# Substitutions in a minibinder against Trypanozoon Protein yippee-like

A loop phenylalanine marked the site on the target, Protein yippee-like from Trypanozoon, alongside an N-terminal strand that mixed arginines with aliphatic residues. All structures and effects on binding described here were computed, and none was measured.

Target sequence: MVQRIRVLHCGVDSYGCGHCGAYFCDKSDVISRNFNGKFGKAYLVSRCFNFYFGPAEEKELMTGKHIVRDAFCSNCDSYFGWTYDFAYEDKERYKVSRFVVERQLLQAIAAGPAAGS

Starting minibinder: QPEENEELAEEMAALVKFALALAREIKKDFRQRITFDNGISLRIRFDARGNTMILYFKDRNGRRFIIIIDL

In silico complex, binder last:
């Protein structure tokens, strides 16, 4: 069985899974708020934790052909967004290895009182 | 900061591998903080049954993470 790893980031405002609250990324990781997902507004973020990918799929998007993978919460299996494995158009390659997270599927997690050091 | 996040991912992956290798050898709490040449630091704890390893990781930029690994 594969070892289960959970990551928490202490002392920061973040986004997590809307269903179970697992930490995904810091609010400061948002690169762009001008994305759209299946459920409305979406954010391009530089890094996520506590996720796994679905199969790679080639898709014709409005910005051209891409290879993408859906992203799922590793704690509760809820879909929350996708990643770009490849962009056929050069001008779209800045998205590669970044995540799109569906805002409606997240919950904001406020930085709590000081966590242990 | 995208560059910091890329470094974080590499640092965290390397640290997890280090901690797993160390756990196989000693299987005890490491009471002191281990500081590496690149400025990252790590403290390692195990739960009472030894089934979970808990890493208190600080990256080179001072960001603090808790990494929980089921063994």
């Amino acid at each position: 069985m594969v070892q289960r790893i959970r990551v928490l980031h202490c002392g920061v405002d973040s986004y997590g899974c809307g269903h179970c609250g697992a930490y995904f990324c810091d609010k400061s990781d948002v690169i762009s708020r001008n994305f759209n997902g299946k459920f409305g507004k979406a954010y391009l973020v530089s890094r996520c934790f506590n996720f796994y990918f679905g199969p790679a799929e080639e898709k014709e998007l409005m910005t051209g052909k891409h290879i993408v993978r859906d992203a799922f919460c590793s704690n509760c299996d809820s879909y929350f967004g996708w990643t770009y494995d490849f962009a056929y158009e050069d001008k779209e390659r800045y998205k590669v290895s970044r995540f799109v997270v569906e805002r409606q599927l997240l919950q904001a997690i406020a930085a709590g009182p000081a966590a242990g050091s | 900061q995208p560059e910091e996040n890329e470094e974080l991912a590499e640092e965290m992956a390397a640290l997890v591998k280090f901690a797993l290798a160390l756990a196989r050898e000693i299987k005890k709490d490491f009471r002191q903080r281990i500081t590496f040449d690149n400025g990252i630091s790590l403290r390692i704890r195990f739960d009472a049954r030894g089934n979970t390893m808990i890493l208190y990781f600080k990256d080179r930029n001072g960001r603090r993470f808790i990494i929980i690994i089921d063994l």

Strand 4 of the 71-residue binder paired with the target's N-terminal segment: Arg64, Ile66, Ile68 and Asp70 made backbone hydrogen bonds with target Cys10, Leu8, Arg6 and Arg4, respectively. Binder Leu8, in the N-terminal loop, and Met12, in helix 1, lay against target Phe49.

Each mutant was compared with the parent sequence, meaning the best design at that point, and its substitutions were kept only where stated. Residues belong to the binder unless labelled as the target's.

## Mutant 1: Leu20→Ile, Arg64→Lys, Ile68→Arg

This mutant ranked lower than the parent sequence. Arg68 kept the backbone bond to target Arg6 but lost isoleucine's packing against target Arg6 and Leu8, plausibly because a positive side chain suited an arginine neighbour poorly. Lys64 lost the backbone bond to target Cys10, while Ile20 in helix 1 still met target Gln3.

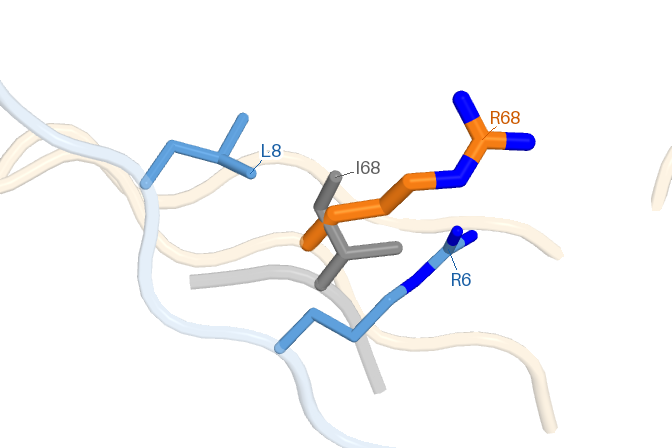
Ile68→Arg beside target Arg6 and Leu8, with the old side chain gray, the new one orange and target residues blue. Each close-up shows one of several predicted models, with close polar atoms joined by dashes; the text counts only contacts that most of the models share.

## Mutant 2: Ala9→Pro, Arg24→Glu, Ile69→Val

The predicted effect was negative, and no reliable pose emerged. Previously, Ile69 in strand 4 had rested on target Ile5, loop residue Ala9 had grazed target Arg47, and Arg24 in helix 1 had made no lasting contact. These contacts did not reveal the cause.

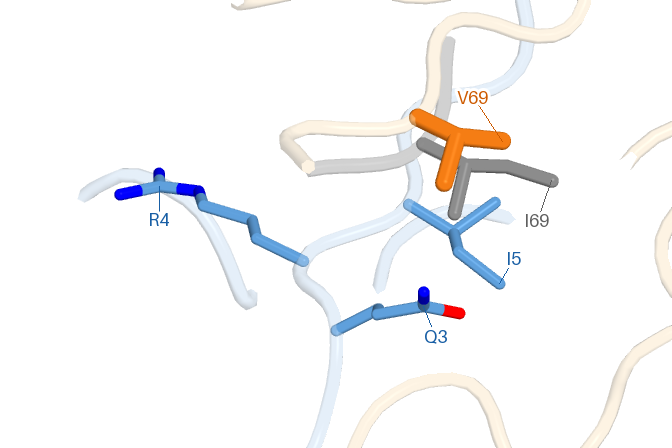
Ile69→Val with target Gln3, Arg4 and Ile5.

## Mutant 3: Arg63→Met, Ile67→Leu, Ile68→Asp

These strand 4 substitutions ranked worse and changed the pose. Asp68 formed a salt bridge with target Arg6, but its backbone pairing moved from that residue to target Gln3 and Arg4. Position 67 likewise moved from target Val7 to Ile5, while Met63 kept target His9 and added Phe49. The altered strand register may have cost more than the new contacts supplied.

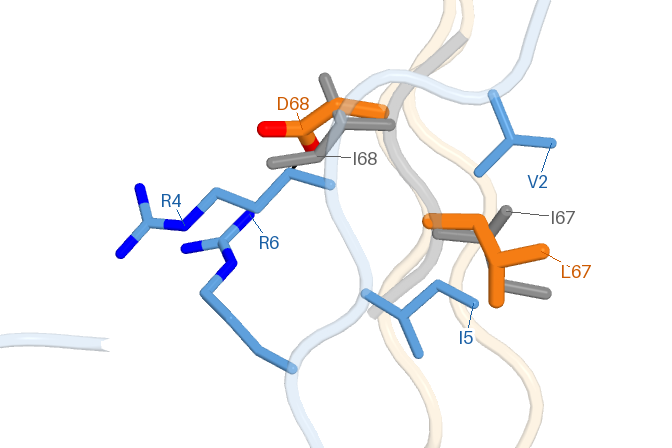
Ile68→Asp and Ile67→Leu near target Arg4, Ile5 and Arg6, with the old binder laid onto the new pose.

## Mutant 4: Leu20→Ala, Arg64→Ser, Ile66→Tyr

The combination was predicted to be strongly deleterious, and the binder could not be placed with confidence. Ile66 had lain against target Leu8 and Cys10, where a tyrosine ring may have been too bulky. Shortening Leu20 and Arg64 could also have removed packing against target Gln3 and Cys10.

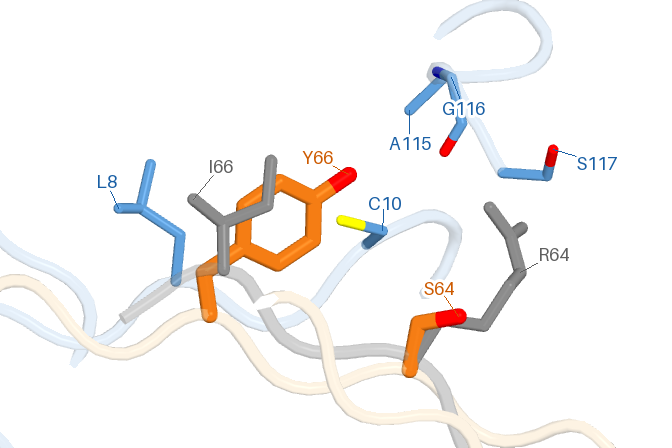
Ile66→Tyr and Arg64→Ser near target Leu8 and Cys10, overlaid on the earlier pose.

## Mutant 5: Pro2→Leu, Glu6→Lys, Leu8→Asn, Arg64→Gln

This mutant ranked far lower, with an uncertain pose. In the N-terminal loop, Pro2 and Glu6 had made little or no contact, whereas Leu8 had covered target Phe49. Polar asparagine was probably a poor partner for that ring, although Arg64, which had contacted target Cys10, changed too.

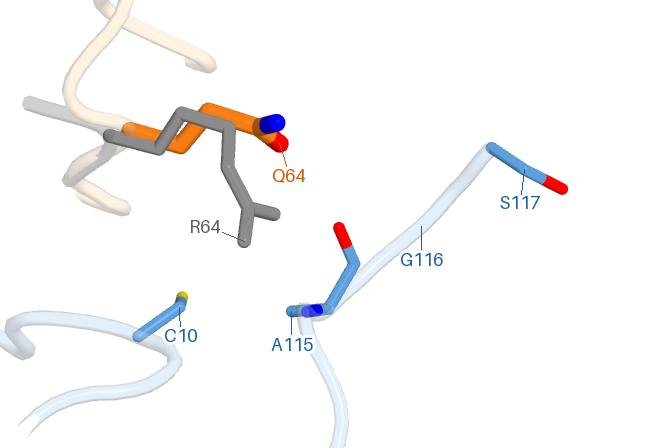
Arg64→Gln with target Cys10, Ala115, Gly116 and Ser117.

## Mutant 6: Asn5→Ile, Glu7→Asn, Gln32→Val, Thr52→Arg

The modelled interaction got stronger, and this mutant became the parent sequence. Where Glu7 had lacked a steady partner, Asn7 lay against target Phe51 and hydrogen-bonded to its backbone, a role suited to a small neutral amide. Binder Ile5 gave up asparagine's hydrogen bonds to target Asp29 and Ser46.

The pose shifted, bringing Glu4 onto target Arg4 and Ile5 and separating binder Leu8 from target Phe49. Val32 in strand 1 and Arg52 in strand 3 made no lasting contacts, so the rearranged loop was the likeliest source of the gain.

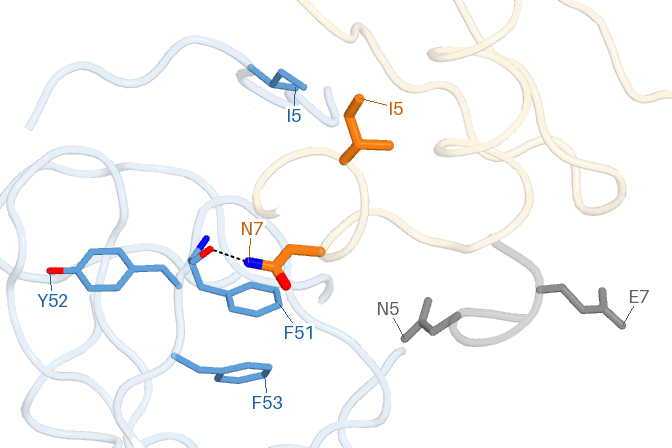
Asn5→Ile and Glu7→Asn near target Ile5 and Phe51, with the old binder laid onto the new pose.

## Mutant 7: Ala9→Pro, Tyr56→Pro, Ile69→Val

The predicted effect was positive, and all three substitutions were kept. Pro9 settled against target Phe49, which alanine had only brushed; proline rings often pack well on aromatic faces. Val69 retained target Ile5 and added Val2, while Pro56 in strand 3 had no stable target contact. Ala9→Pro and Ile69→Val had also appeared in mutant 2, suggesting that the shifted pose or the different third substitution accounted for the reversal.

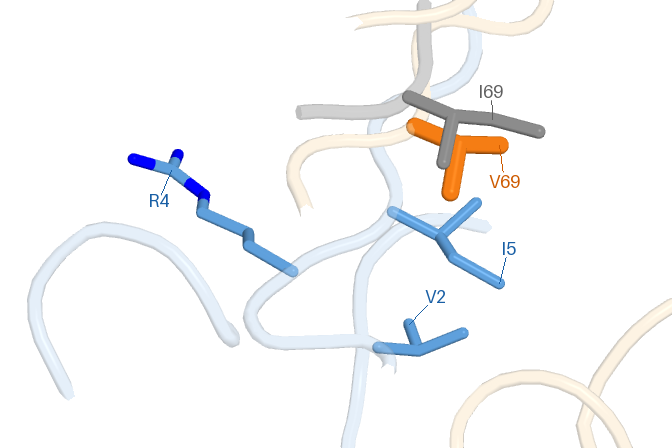
Ile69→Val with target Val2, Arg4 and Ile5.

## Mutant 8: Leu8→Gln, Phe65→Leu, Ile67→Thr

This mutant ranked far worse and gave no dependable pose. Phe65 in strand 4 had nestled among target Val7, His9 and Phe49, and binder Leu8 had rested on target Ile5. A smaller side chain at 65 and a polar one at 8 probably eroded this packing. Ile67 had made only glancing contacts.

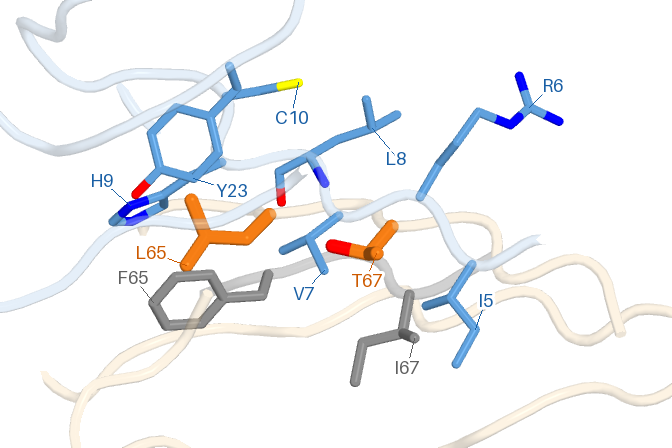
Phe65→Leu and Ile67→Thr near target Ile5, Val7, His9 and Tyr23, overlaid on the earlier pose.

## Mutant 9: Glu4→Leu, Leu42→Ala, Arg64→Glu

These substitutions were predicted to be beneficial and were carried forward. Leu4 lost glutamate's hydrogen bond to the backbone of target Ile5 but still packed against target Arg4 and Ile5, perhaps offering a better nonpolar match. Glu64 lacked the hydrogen bonds that Arg64 had made to target His9 and Gly116, and position 42 in strand 2 stayed out of steady contact. The contacts did not clearly explain the gain.

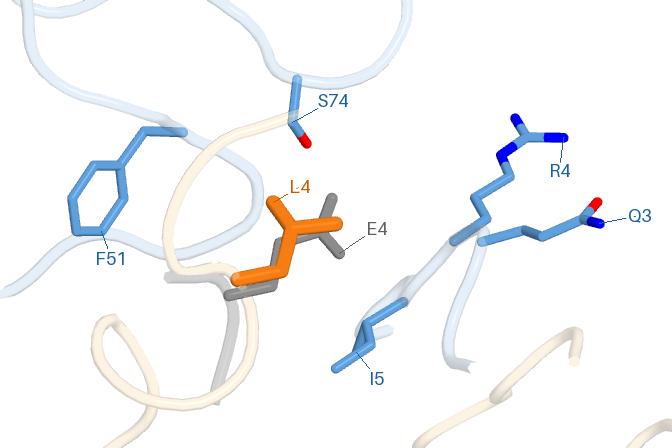
Glu4→Leu with target Arg4, Ile5 and Phe51.

## Mutant 10: Gln1→Ser, Asn7→Ala, Phe65→Asn

The modelled interaction got much weaker. Phe65 had filled a pocket of target Val7, His9, Tyr23 and Phe49, whereas the small, polar Asn65 merely skimmed target Leu8 and His9. Ala7, lacking an amide, lost its hold on target Phe51. A new backbone bond between Ser1 and target Val2 evidently did not compensate.

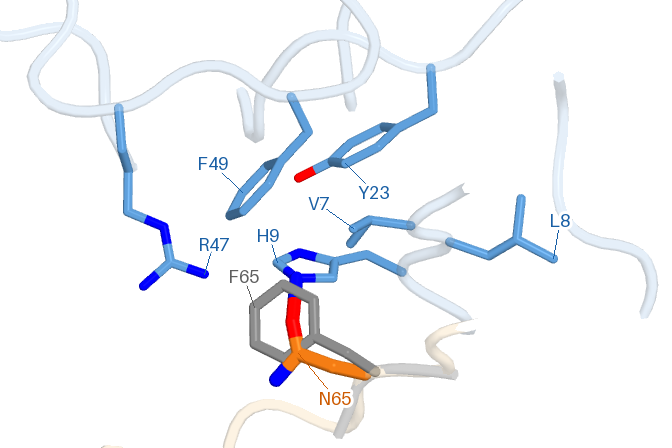
Phe65→Asn with target Val7, His9, Tyr23 and Phe49.

## Mutant 11: Gln1→Arg, Asn7→Ile, Pro9→Arg, Leu20→Phe

The predicted effect was strongly negative. Ile7 could not reproduce the side-chain hydrogen bond to target Phe51, and Arg9 exchanged packing on target Phe49 for a probably repulsive approach to target Arg47. Phe20 preserved leucine's contact with target Val2, and Arg1 had no steady partner, which made positions 7 and 9 the likelier causes.

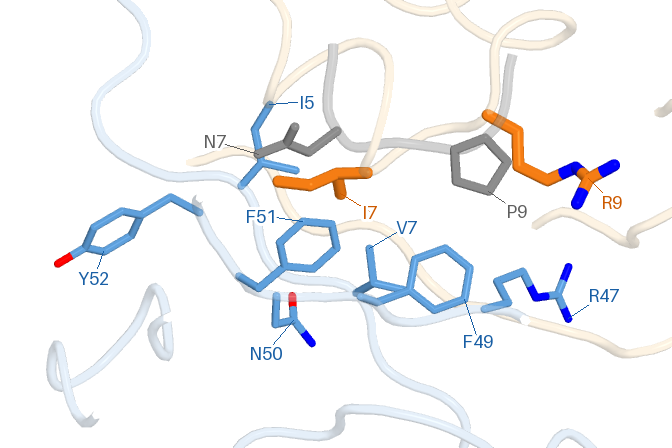
Asn7→Ile and Pro9→Arg with target Arg47, Phe49 and Phe51.

## Mutant 12: Ile66→Lys, Ile67→Tyr, Asp70→Gln

These strand 4 substitutions ranked far lower. Backbone pairing persisted, and Lys66 and Tyr67 gained packing on target Leu8 and Val7, respectively. However, neutral Gln70 lost aspartate's salt bridge with target Arg6. Asn7 also lost its hydrogen bond to target Phe51, and Pro9 and Met12 left target Phe49, suggesting that the disturbance spread beyond the strand.

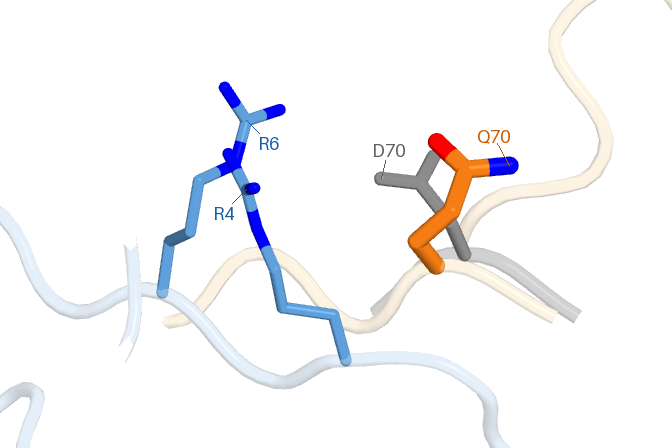
Asp70→Gln with target Arg4 and Arg6.

## Mutant 13: Leu8→Ser, Asp59→Tyr, Ile68→Tyr, Leu71→His

This set was predicted to be highly deleterious, and its pose was unresolved. Asp59 in strand 3 had formed a salt bridge with target Arg47, which tyrosine could not replace. The other substitutions removed aliphatic side chains from probably useful packing: Leu8 against target Ile5, Ile68 against target Arg6 and Leu8, and C-terminal Leu71 against target Val2.

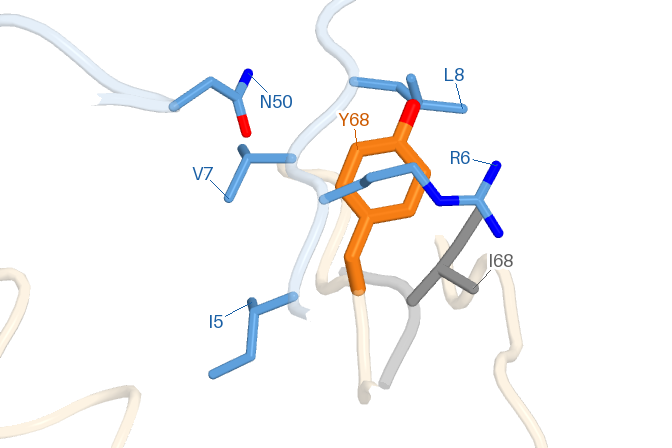
Ile68→Tyr near target Arg6 and Leu8, overlaid on the earlier pose.

## Mutant 14: Pro9→Gly, Met12→Ala, Asp70→Ser, Leu71→Ile

The modelled interaction got weaker. Gly9 and Ala12 both lost contact with target Phe49, presumably being too small to reach it. Ser70 maintained the backbone bonds to target Gln3 and Arg4 but lacked the charge to pair with target Arg6. Position 71 switched from target Val2 to Met1.

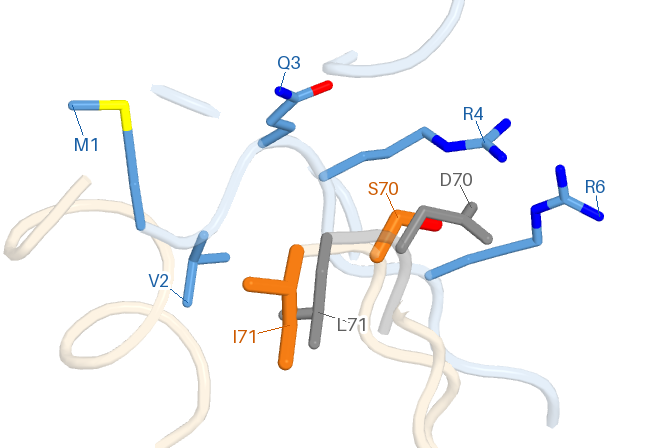
Asp70→Ser and Leu71→Ile with target Met1, Val2, Arg4 and Arg6.

## Mutant 15: Leu4→Val, Phe65→Ile, Ile68→Trp

This mutant ranked much worse. Ile65 still met target Val7 and Phe49 but no longer reached target His9 or Tyr23, suggesting that hydrophobicity could not replace the flat ring. The shorter Val4 lost target Arg4, and Trp68 kept isoleucine's partners without adding any. The salt bridge between Asp59 and target Arg47 also disappeared.

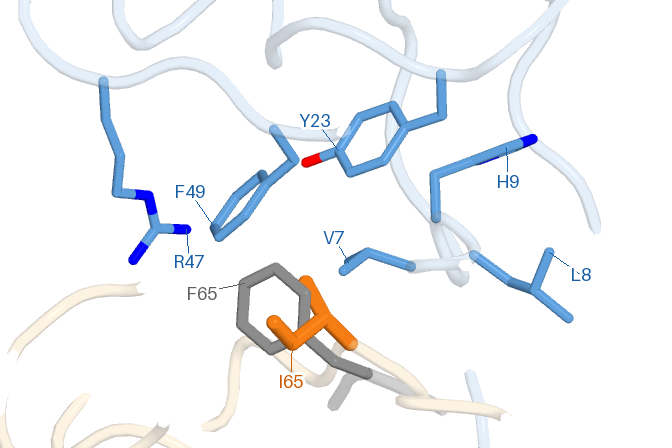
Phe65→Ile with target Val7, His9, Tyr23 and Phe49.

## Mutant 16: Pro2→Val, Leu20→Met, Ile66→Leu, Val69→Gln

A large negative effect was predicted. Met20 and the polar Gln69 both lost contact with target Val2, and binder Ile5 and Leu8 came away from target Ile5. Leu66 gained packing against target Leu8, and binder Val2 brushed target Tyr52, but these additions apparently did not offset the lost nonpolar contacts.

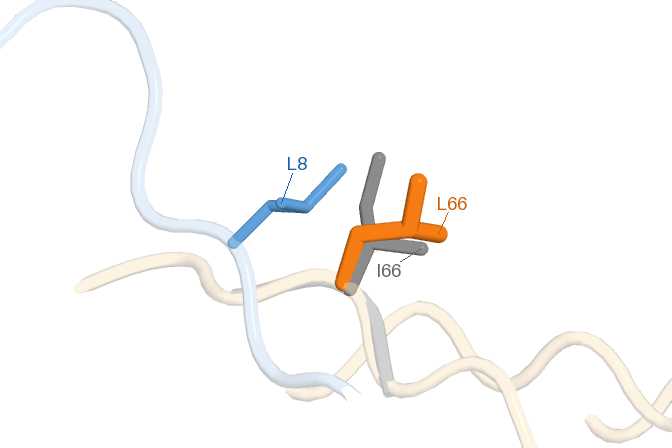
Ile66→Leu with target Leu8.

## Mutant 17: Gln1→Leu, Leu8→Phe, Arg52→Lys, Phe65→Lys

This mutant ranked far lower, with no trustworthy placement on the target. Lys65 would have brought a positive charge into the largely aromatic pocket, and Phe8 may have crowded target Ile5 where leucine had fitted. Lys52 retained the positive charge that had sat near target Arg6, and Gln1 had been peripheral.

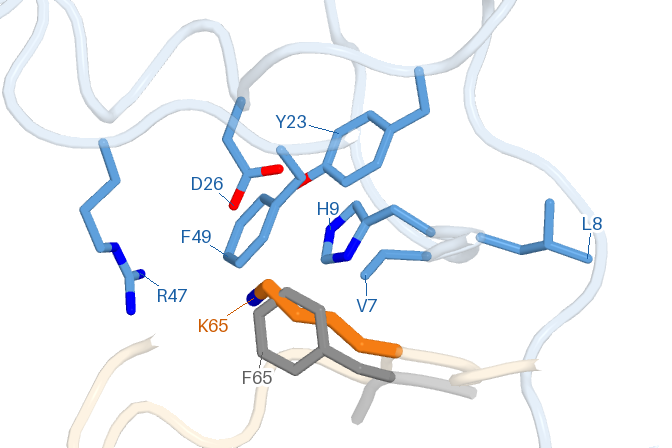
Phe65→Lys with target Val7, His9, Tyr23, Arg47 and Phe49.

## Mutant 18: Glu64→Ser, Phe65→Gln, Asp70→Asn

The modelled interaction weakened sharply. Gln65 kept contact with target Val7, His9 and Phe49 and hydrogen-bonded to target Tyr23 and Arg47, while the Ser64 backbone bonded to target His9. These polar gains apparently did not repay the loss of the aromatic ring together with Asp70's salt bridge to target Arg6 and backbone bond to target Gln3.

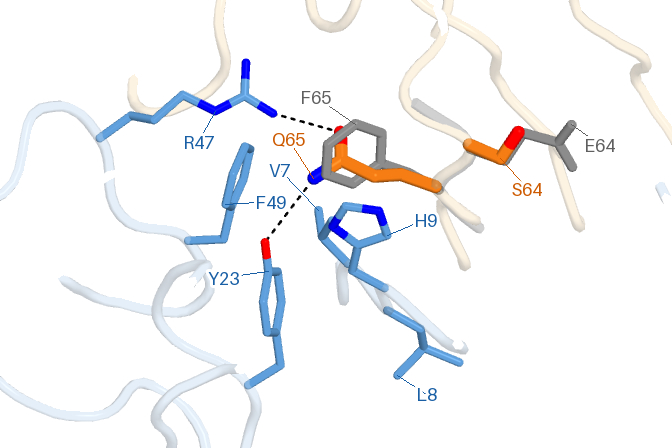
Phe65→Gln and Glu64→Ser with target His9, Tyr23, Arg47 and Phe49.

## Mutant 19: Asn7→Phe, Met12→Ile, Arg63→Tyr

These substitutions were predicted to be strongly deleterious. Tyr63 stayed against target His9 but lost arginine's salt bridges to target Asp26 and Asp29. Phe7 spread over target Phe51, Tyr52 and Phe53 at the expense of asparagine's hydrogen bond, and Ile12 scarcely reached target Phe49. Added aromatic surface seemed a poor exchange for these specific interactions.

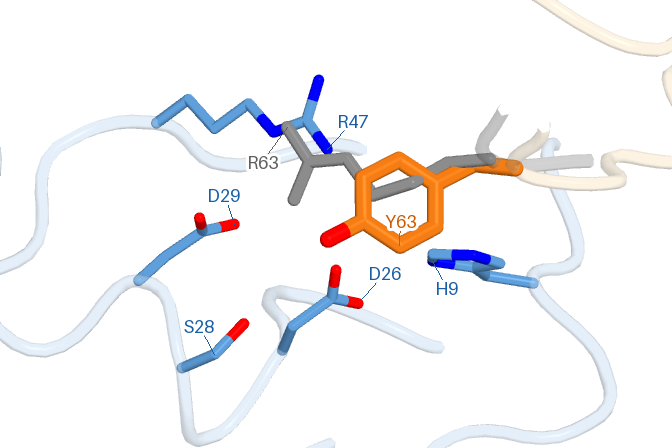
Arg63→Tyr with target His9, Asp26, Asp29 and Arg47.

## Final design

Mutant 9 was the best design overall, ranking far higher than the start, with a confidently predicted interface. It carried Glu4→Leu, Asn5→Ile, Glu7→Asn, Ala9→Pro, Gln32→Val, Leu42→Ala, Thr52→Arg, Tyr56→Pro, Arg64→Glu and Ile69→Val.

Final sequence: QPELIENLPEEMAALVKFALALAREIKKDFRVRITFDNGISARIRFDARGNRMILPFKDRNGREFIIIVDL

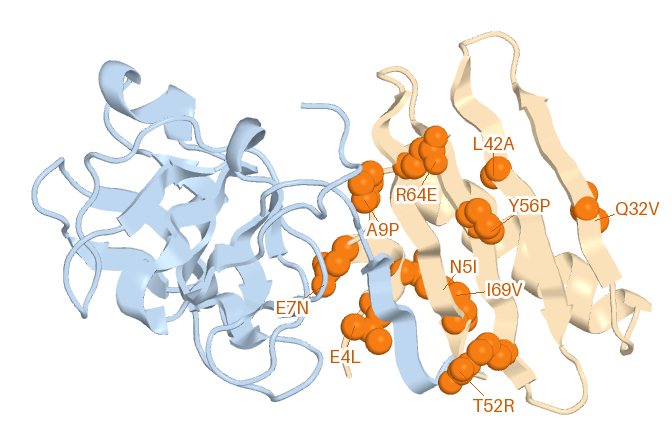
The final complex, with the target pale blue, the binder pale orange and side chains that differ from the start as orange spheres.

## What the predictions favored

Because substitutions always came in groups, preferences at single positions remained inferences. The predictions favored a binder strand paired with the target's N-terminal strand through the backbones of positions 66, 68 and 70. Its preferred side chains were aromatic Phe65 among target Val7, His9, Tyr23 and Phe49, aliphatic Ile68 over target Arg6 and Leu8, and acidic Asp70 beside target Arg6. Charges were also matched by Arg63 near target Asp26 and Asp29, and by Asp59 near target Arg47.

Around this strand, the predictions favored Asn7 bonded to the backbone of target Phe51, with Pro9 and Met12 on target Phe49. Aliphatic residues at 4, 5 and 8 covered target Ile5, and those at 20, 69 and 71 covered target Val2.

The predictions disfavored mutants that replaced Phe65 or Asn7, neutralized Asp70 or Arg63, put charged or bulky aromatic residues at 68, made position 8 polar, or shortened the side chains on target Phe49. Extra hydrogen bonds or packing elsewhere did not rescue such mutants.